# Designing a minibinder against a DUF3800 protein

A phenylalanine on a loop is the landmark of this site. It is joined by a group of strand residues and a helix bearing two arginines and a histidine. The target is a DUF3800 domain-containing protein from a Candidatus Saccharibacteria bacterium, possibly just one domain of it, and the binder has 94 residues. All structures and binding effects here are computed, not measured.

Target sequence: MNKDEGSGPKPRLHLFGYLDETGLLHTPETDRFFGIGLVAVPNPRHLHRAIIRLKNKHKFHEEFHFNSIKYSSLPIYKSLIDITFAEPNLRFSIQIIDKKGKNHANKYKSYNKYAGQVISSILDVTNVKRSEYITILADDVSTSDKEDKFEHDVRETIKRIHRRNALFGIARLESHAVSEIQLADILVSSVAYAFKMKNSLVSKSSTKAKLVRYIQNKINTYELATNMELRLKNGVYFAIKTK

Starting binder, the first running best: MSKEKKILAKYVKELNKALDKYEKKRKKKDTKEIKEEFNDDVDDVAERFDKDVEKGKLDVDQFAALKPFFDFAFYLAEDNDNPQVVRAFLKILE

In silico complex, binder last:
Amino acid sequence: MNKDEGSGPKPRLHLFGYLDETGLLHTPETDRFFGIGLVAVPNPRHLHRAIIRLKNKHKFHEEFHFNSIKYSSLPIYKSLIDITFAEPNLRFSIQIIDKKGKNHANKYKSYNKYAGQVISSILDVTNVKRSEYITILADDVSTSDKEDKFEHDVRETIKRIHRRNALFGIARLESHAVSEIQLADILVSSVAYAFKMKNSLVSKSSTKAKLVRYIQNKINTYELATNMELRLKNGVYFAIKTK
Amino acid sequence: MSKEKKILAKYVKELNKALDKYEKKRKKKDTKEIKEEFNDDVDDVAERFDKDVEKGKLDVDQFAALKPFFDFAFYLAEDNDNPQVVRAFLKILE
């Protein structure tokens, strides 16, 4: 009886997503891989606290930036990866675009499409039937079309794929105020770096390469530079899609 | 504009007003009493919002989506000691 009557309105799940990109769509000769990815969590307060505690423990007063990784700071970045894969029900998805031989005449149109696709890819990835909503927290300085056009295009892409208005909205914040945007930078950049490593475009012995291998060990793979869709411990979802 | 959107827009406007008042007073006096007054202003808005939900003026599904949204917005603003963080979230509702 209670089970049958419990089939009424299902609990809503409100995800908080942190969108970031690496590379440029319009410069194929100097930047072969473009990546756009999303970290999404149902418990953003718990993730935020874990990152702040890590920064305080190490007296790390800088922002996390993939291009700033040094030998001395590598252990802190490894700990950030540990926090990521320990976060219950965290979802990560990235689209990697290999620009070799491709035309990107209208980068903003392609960008908005890819953003909508990556956001859509982390919705409804569990077997539990419930309405999922997502709020996107994005860096205030991100380059894009006019704000109304970007959100409109993303919302329409999500509506087309999921047949409902799952995008709650996009909040623009400075990255220092939301350390989770910095986490998204690290994951997106690490995956893109792995594709560069596989194609002999970057060093395989750098501190960045060591972080890539650390991520590979965490997800039990020997190749991060490939299509994958993984369901890991703690309900973590991890997906890489190449185009 | 739907009835529910008009009600929400009213509360967003009231929250922005409370934020404006707090920022003005904080610049003159940075005291705990001023922060406490801001918290009281926010609690007053939240109480009226809860009553409208109880009276069925807002959809239960809308309330379920809004609670975690506001909870995180205010948490993040407190953590950063920066009420302007809340304004970024409120723009979504405008």

Replacements always refer to the binder, and each variant is built on and compared with the running best.

## Lys67Arg and Pro68Ala

In the binder's third helix, Lys67 has no lasting contact, while Pro68 rests on target His14. What follows from replacing both?

Prediction: Binding is much weaker. Arg67 finds no partner, and Ala68 only grazes His14 and Phe16. The proline ring may supply both contact surface and backbone rigidity.

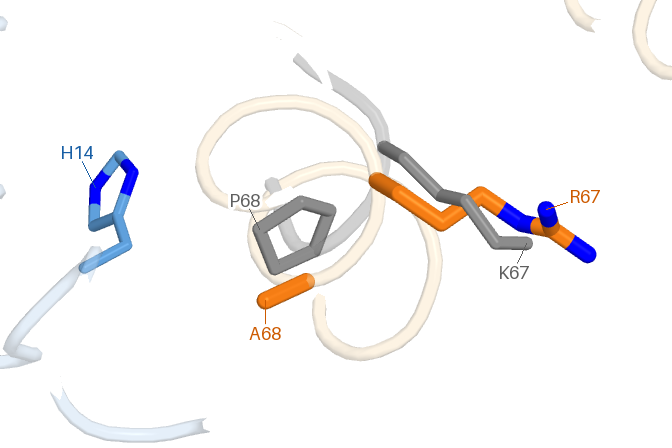
Pro68Ala and Lys67Arg near His14, with old side chains gray, new ones orange and target residues blue. In every panel, a dashed line is a polar contact in that particular model; the text counts only contacts that most of the models share.

## Asp61Ser and Leu93Ala

Loop residue Asp61 forms a salt bridge with target Arg12, and Leu93, in the fourth helix, lies against target Phe168. How do smaller side chains fare?

Prediction: The modelled interface deteriorates. Ser61 hydrogen-bonds to Arg12, but Ala93 no longer reaches Phe168. Losing either the charge pair or the nonpolar contact could be responsible.

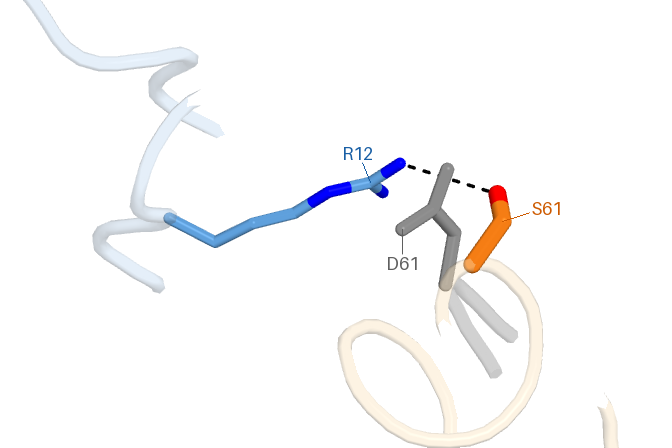
Asp61Ser beside target Arg12.

## Ala64Gly and Phe69Val

Loop residue Ala64 touches target Arg12, while Phe69, in the third helix, contacts His14 and Phe168. What does trimming them do?

Prediction: This variant is expected to be a stronger binder and becomes the running best. Gly64 hardly meets Arg12, but Val69 keeps both partners and adds Phe16 and Thr135. Compact valine may sit better against the strands, though glycine's flexibility could also contribute. The gain comes despite losing Asp61's salt bridge.

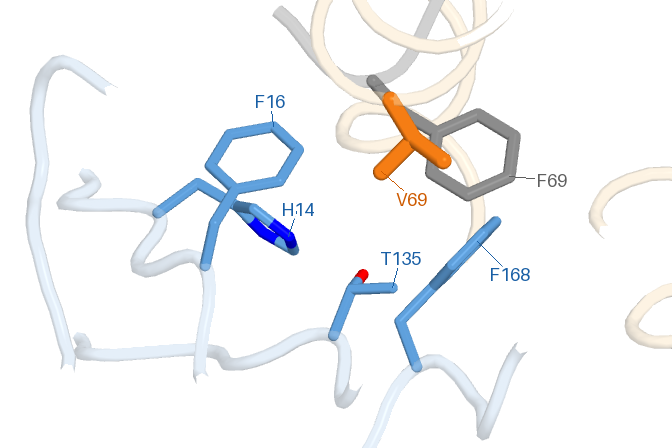
Phe69Val among target His14, Phe16, Thr135 and Phe168.

## Gln62Asn and Tyr75Leu

Gln62, in the loop, brushes target Arg12 and Phe168. Tyr75, in the third helix, lies against Arg45 and His48. What happens with asparagine and leucine?

Prediction: Binding weakens sharply. Asn62 still brushes Arg12 and Leu75 keeps both partners, so these contacts explain little. Tyrosine's flat ring and hydroxyl may suit the polar target helix better.

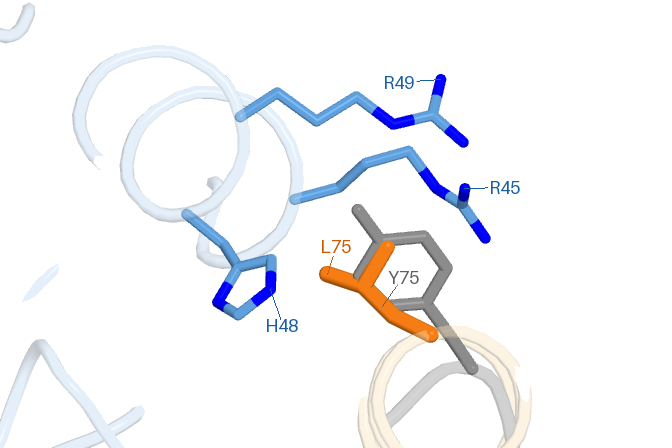
Tyr75Leu near target Arg45, His48 and Arg49.

## Asp79Tyr and Asn80Leu

Asp79, ending the third helix, hydrogen-bonds to target His48. Loop residue Asn80 touches Ala177 and hydrogen-bonds to its backbone. How do larger, less polar residues compare?

Prediction: A far weaker binder is expected, and the model cannot place it reliably. Leucine's side chain cannot hydrogen-bond, and tyrosine removes a negative charge near the target's arginines. Either could matter.

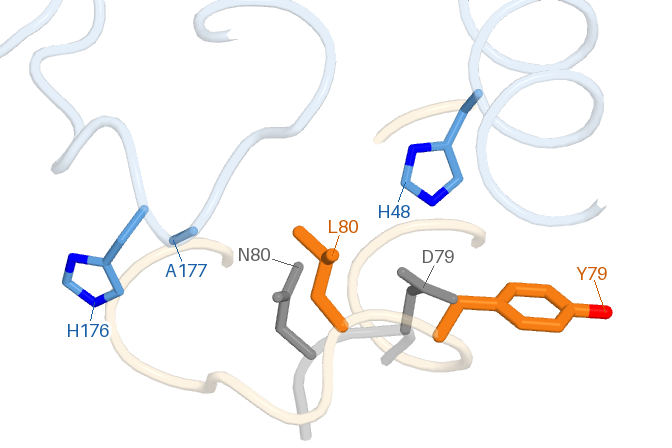
Asp79Tyr and Asn80Leu near target His48, His176 and Ala177.

## Gln62Ser and Ile92Ala

Gln62 meets target Arg12 and Phe168 only lightly. Ile92, in the fourth helix, covers Phe168, Gly169 and Ile170. What comes of shortening both?

Prediction: The modelled interface deteriorates severely, leaving no trustworthy arrangement. Losing isoleucine's nonpolar bulk is the likelier cause, though Gln62 has now changed in two poor variants.

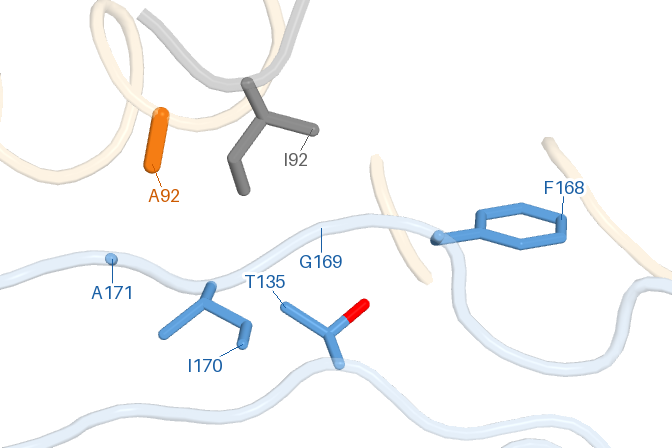
Ile92Ala near target Thr135, Phe168, Gly169, Ile170 and Ala171.

## Ala65Asn and Leu66Tyr

Loop residue Ala65 contacts target His14 and Phe168, and Leu66, in the third helix, also meets Phe168. What is the effect of enlarging them?

Prediction: The modelled interface improves, making this the running best. Asn65 skims Arg12, His14 and Tyr133, while Tyr66 lies against Phe168. Farther along, binder Phe72 gains Leu137 and Tyr75 gains Pro44, although Asp79 loses its hydrogen bond to His48. Pairing two aromatic rings may help, but neither replacement is tested alone.

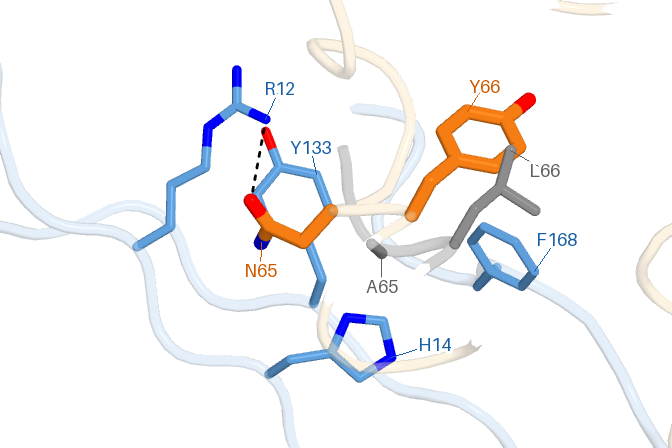
Ala65Asn and Leu66Tyr near target Arg12, His14, Tyr133 and Phe168.

## Asp61Ser and Gln62Glu

Asp61 now holds target Arg12 through a salt bridge and a backbone hydrogen bond, while Gln62 grazes it. What if the negative charge moves one position along?

Prediction: Binding is essentially unchanged, and the running best stays. Neither new residue keeps a lasting contact, so the Arg12 bridge seems dispensable here. That points toward Leu93Ala in the earlier Asp61Ser variant, although the background differs.

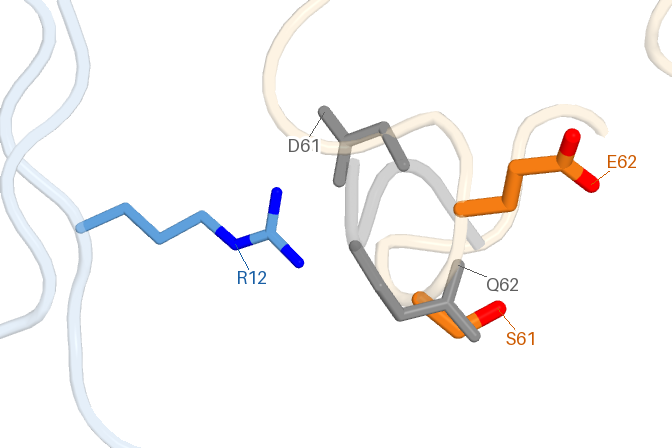
Asp61Ser and Gln62Glu near target Arg12, with the old binder laid onto the new pose.

## Phe63Tyr and Phe72Ile

Loop residue Phe63 has no regular target partner. Phe72, in the third helix, reaches target Phe16, Pro44 and Leu137. How does this pair of replacements fare?

Prediction: The variant is expected to be a much weaker binder. Tyr63 stays clear of the target, Ile72 loses Leu137, and Asp79 loses salt bridges to Arg45 and Arg49. Isoleucine probably fills this nonpolar patch less fully.

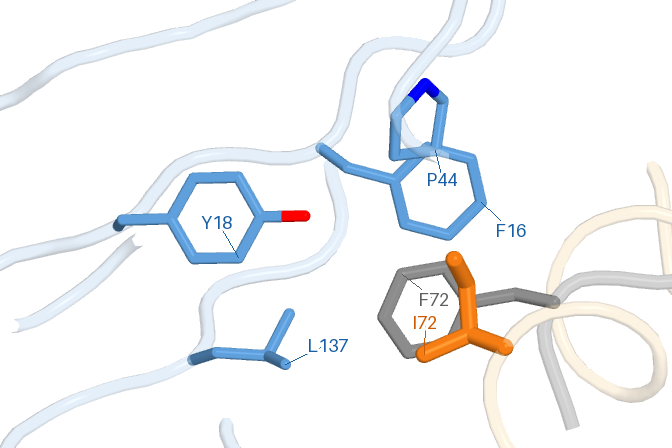
Phe72Ile among target Phe16, Tyr18, Pro44 and Leu137.

## Tyr75Phe and Asn80Glu

Tyr75 contacts target Pro44, Arg45 and His48, and Asn80 hydrogen-bonds to the Ala177 backbone. What follows from removing a hydroxyl and adding a charge?

Prediction: Binding is weaker. Phe75 trades Pro44 for Arg49, and Glu80 hydrogen-bonds to His48 instead of the backbone. Binder Glu78 also loses its salt bridge to Arg45. The original polar groups may seat the helix better.

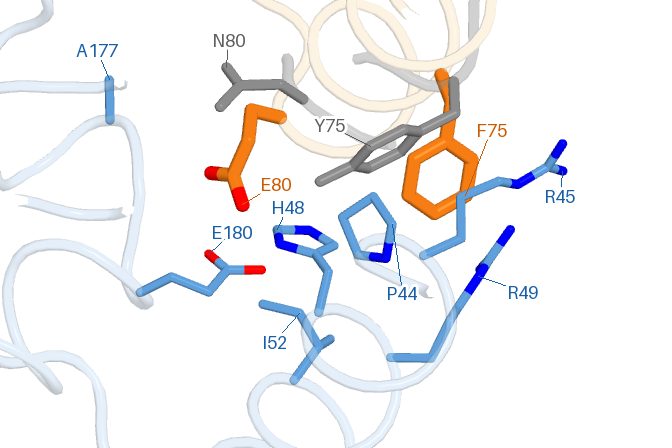
Tyr75Phe and Asn80Glu near target Pro44, Arg45, His48, Arg49 and Ala177.

## Tyr75Phe and Leu93Lys

Tyr75 rests on the target helix, and Leu93 on Phe168. What happens when phenylalanine at 75 is paired with a charge at 93?

Prediction: The modelled interface deteriorates greatly, and the binder shifts. Phe75 again trades Pro44 for Arg49. Lys93 leaves Phe168, forming a salt bridge with target Asp148 and a backbone hydrogen bond with Arg155. These links apparently cannot make up for the lost packing.

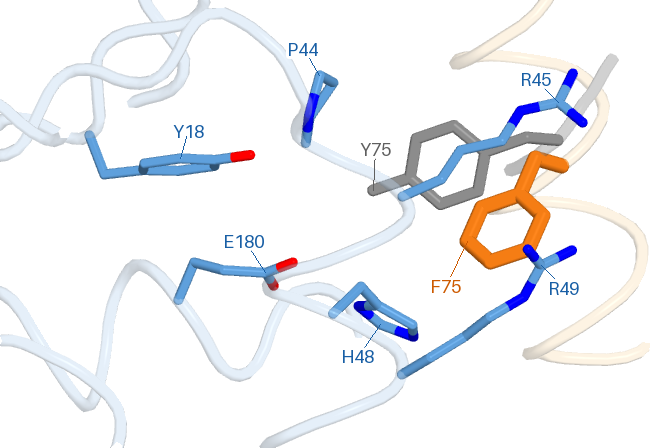
Tyr75Phe near target Pro44, Arg45, His48 and Arg49.

## Asn65Gln and Ile92Ala

Asn65 skims target Arg12, His14 and Tyr133, while Ile92 contacts Phe168 and Ala171. What results from lengthening one and shortening the other?

Prediction: Binding is far weaker, with no dependable placement. Ile92Ala has now given this outcome with two different companions, suggesting that its lost bulk is responsible.

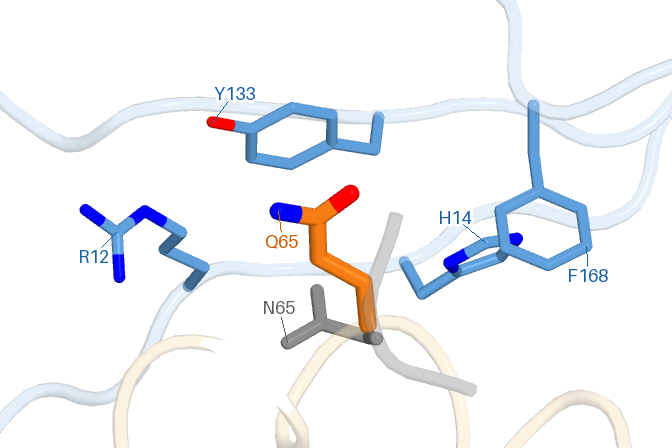
Asn65Gln near target Arg12, His14, Tyr133 and Phe168.

## Asn65Gln and Val85Gln

Asn65 makes those same light contacts, and Val85, in the fourth helix, grazes target Leu173, Ala177 and Val178. How does glutamine do at both?

Prediction: The modelled interface is about as good, so the running best stays. Gln65 reaches Phe168, while Gln85 touches Ala177 and hydrogen-bonds to the Glu174 backbone. Gln65 seems tolerated, strengthening the case against Ile92Ala.

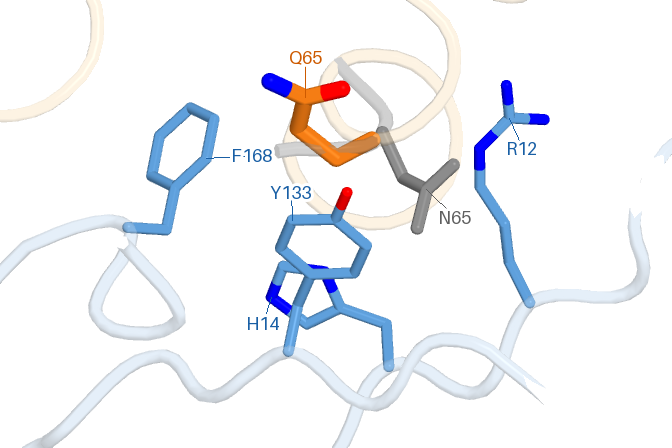
Asn65Gln with target Arg12, His14, Tyr133 and Phe168.

## Pro68Leu and Tyr75Glu

Pro68 sits on target His14, and Tyr75 against Pro44, Arg45 and His48. What do leucine and an acid bring?

Prediction: A weaker binder is expected. Leu68 only brushes His14 and Phe16. Glu75 forms salt bridges with Arg45 and Arg49 but gives up Pro44 and His48, and Glu78 loses its bridge. Charge pairing may not repay the loss of two rings.

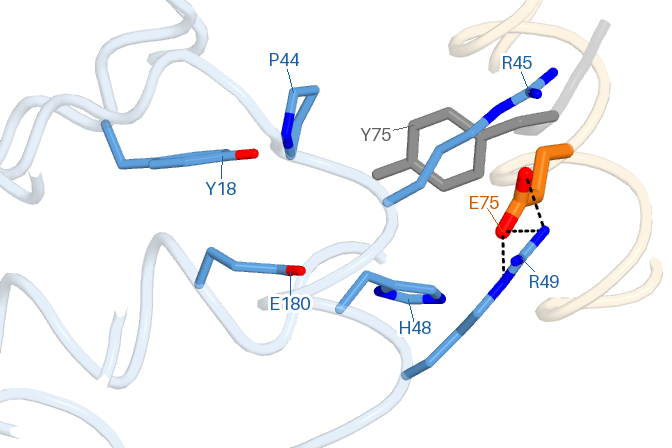
Tyr75Glu near target Pro44, Arg45, His48 and Arg49.

## Tyr75Trp and Ile92Thr

Tyr75 spans target Pro44, Arg45 and His48, and Ile92 meets Phe168 and Ala171. What is the effect of a larger ring and a smaller, polar side chain?

Prediction: Binding is much weaker. Trp75 loses Pro44, Thr92 contacts Ile170 and Ala171 but not Phe168, and the salt bridges from Glu78 and Asp79 disappear. Threonine may be too small or polar, and tryptophan may crowd the nearby acids.

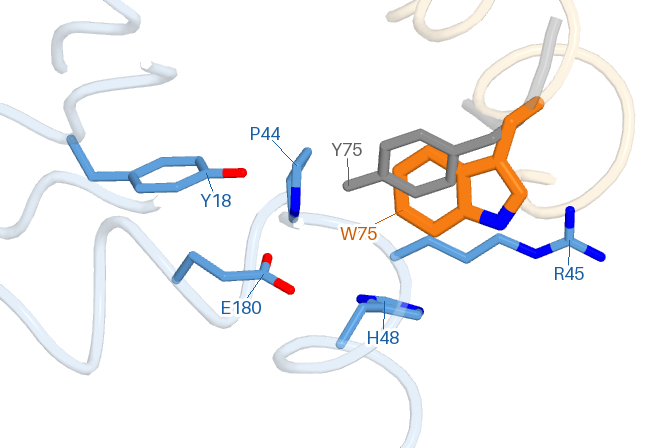
Tyr75Trp near target Pro44, Arg45 and His48.

## What this target wants from a binder

The best design carries Ala64Gly, Ala65Asn, Leu66Tyr and Phe69Val. Its interface is modelled with confidence, and its predicted binding is far stronger than the starting binder's.

Final sequence: MSKEKKILAKYVKELNKALDKYEKKRKKKDTKEIKEEFNDDVDDVAERFDKDVEKGKLDVDQFGNYKPVFDFAFYLAEDNDNPQVVRAFLKILE

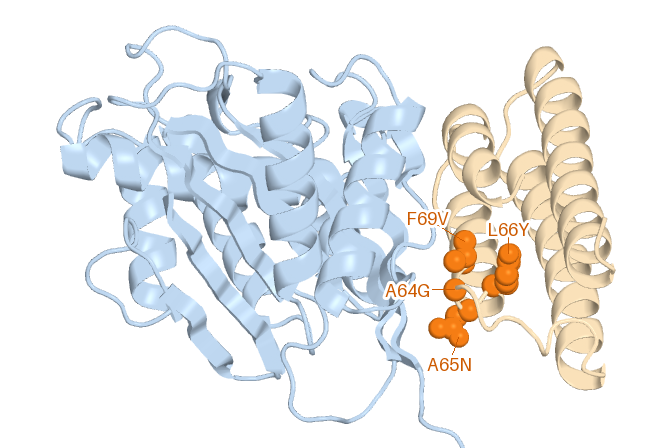
The final complex, with the target pale blue, the binder pale orange and side chains that differ from the start as orange spheres.

The predictions favor nonpolar cover around target Phe168, from aromatic Tyr66, compact Val69, Ile92 and Leu93. Across the strands, they favor Pro68 on His14 and the ring of Phe72 reaching Phe16 and Leu137. Binder Phe89, never varied, also covers Thr135, Leu137 and Ala171.

Against the target helix, they favor tyrosine at 75, since all four alternatives appear in variants with weaker predicted binding. Nearby, acidic Glu78 and Asp79 pair with the arginines, and Asn80 hydrogen-bonds to the Ala177 backbone. Binder positions 61, 65 and 85 look more forgiving.

The predictions argue against small or polar residues at 92 and 93, larger and less polar ones at 79 and 80, and giving up the rings at 68, 72 or 75, even for new salt bridges. Because every replacement comes in a pair, these individual preferences remain inferences.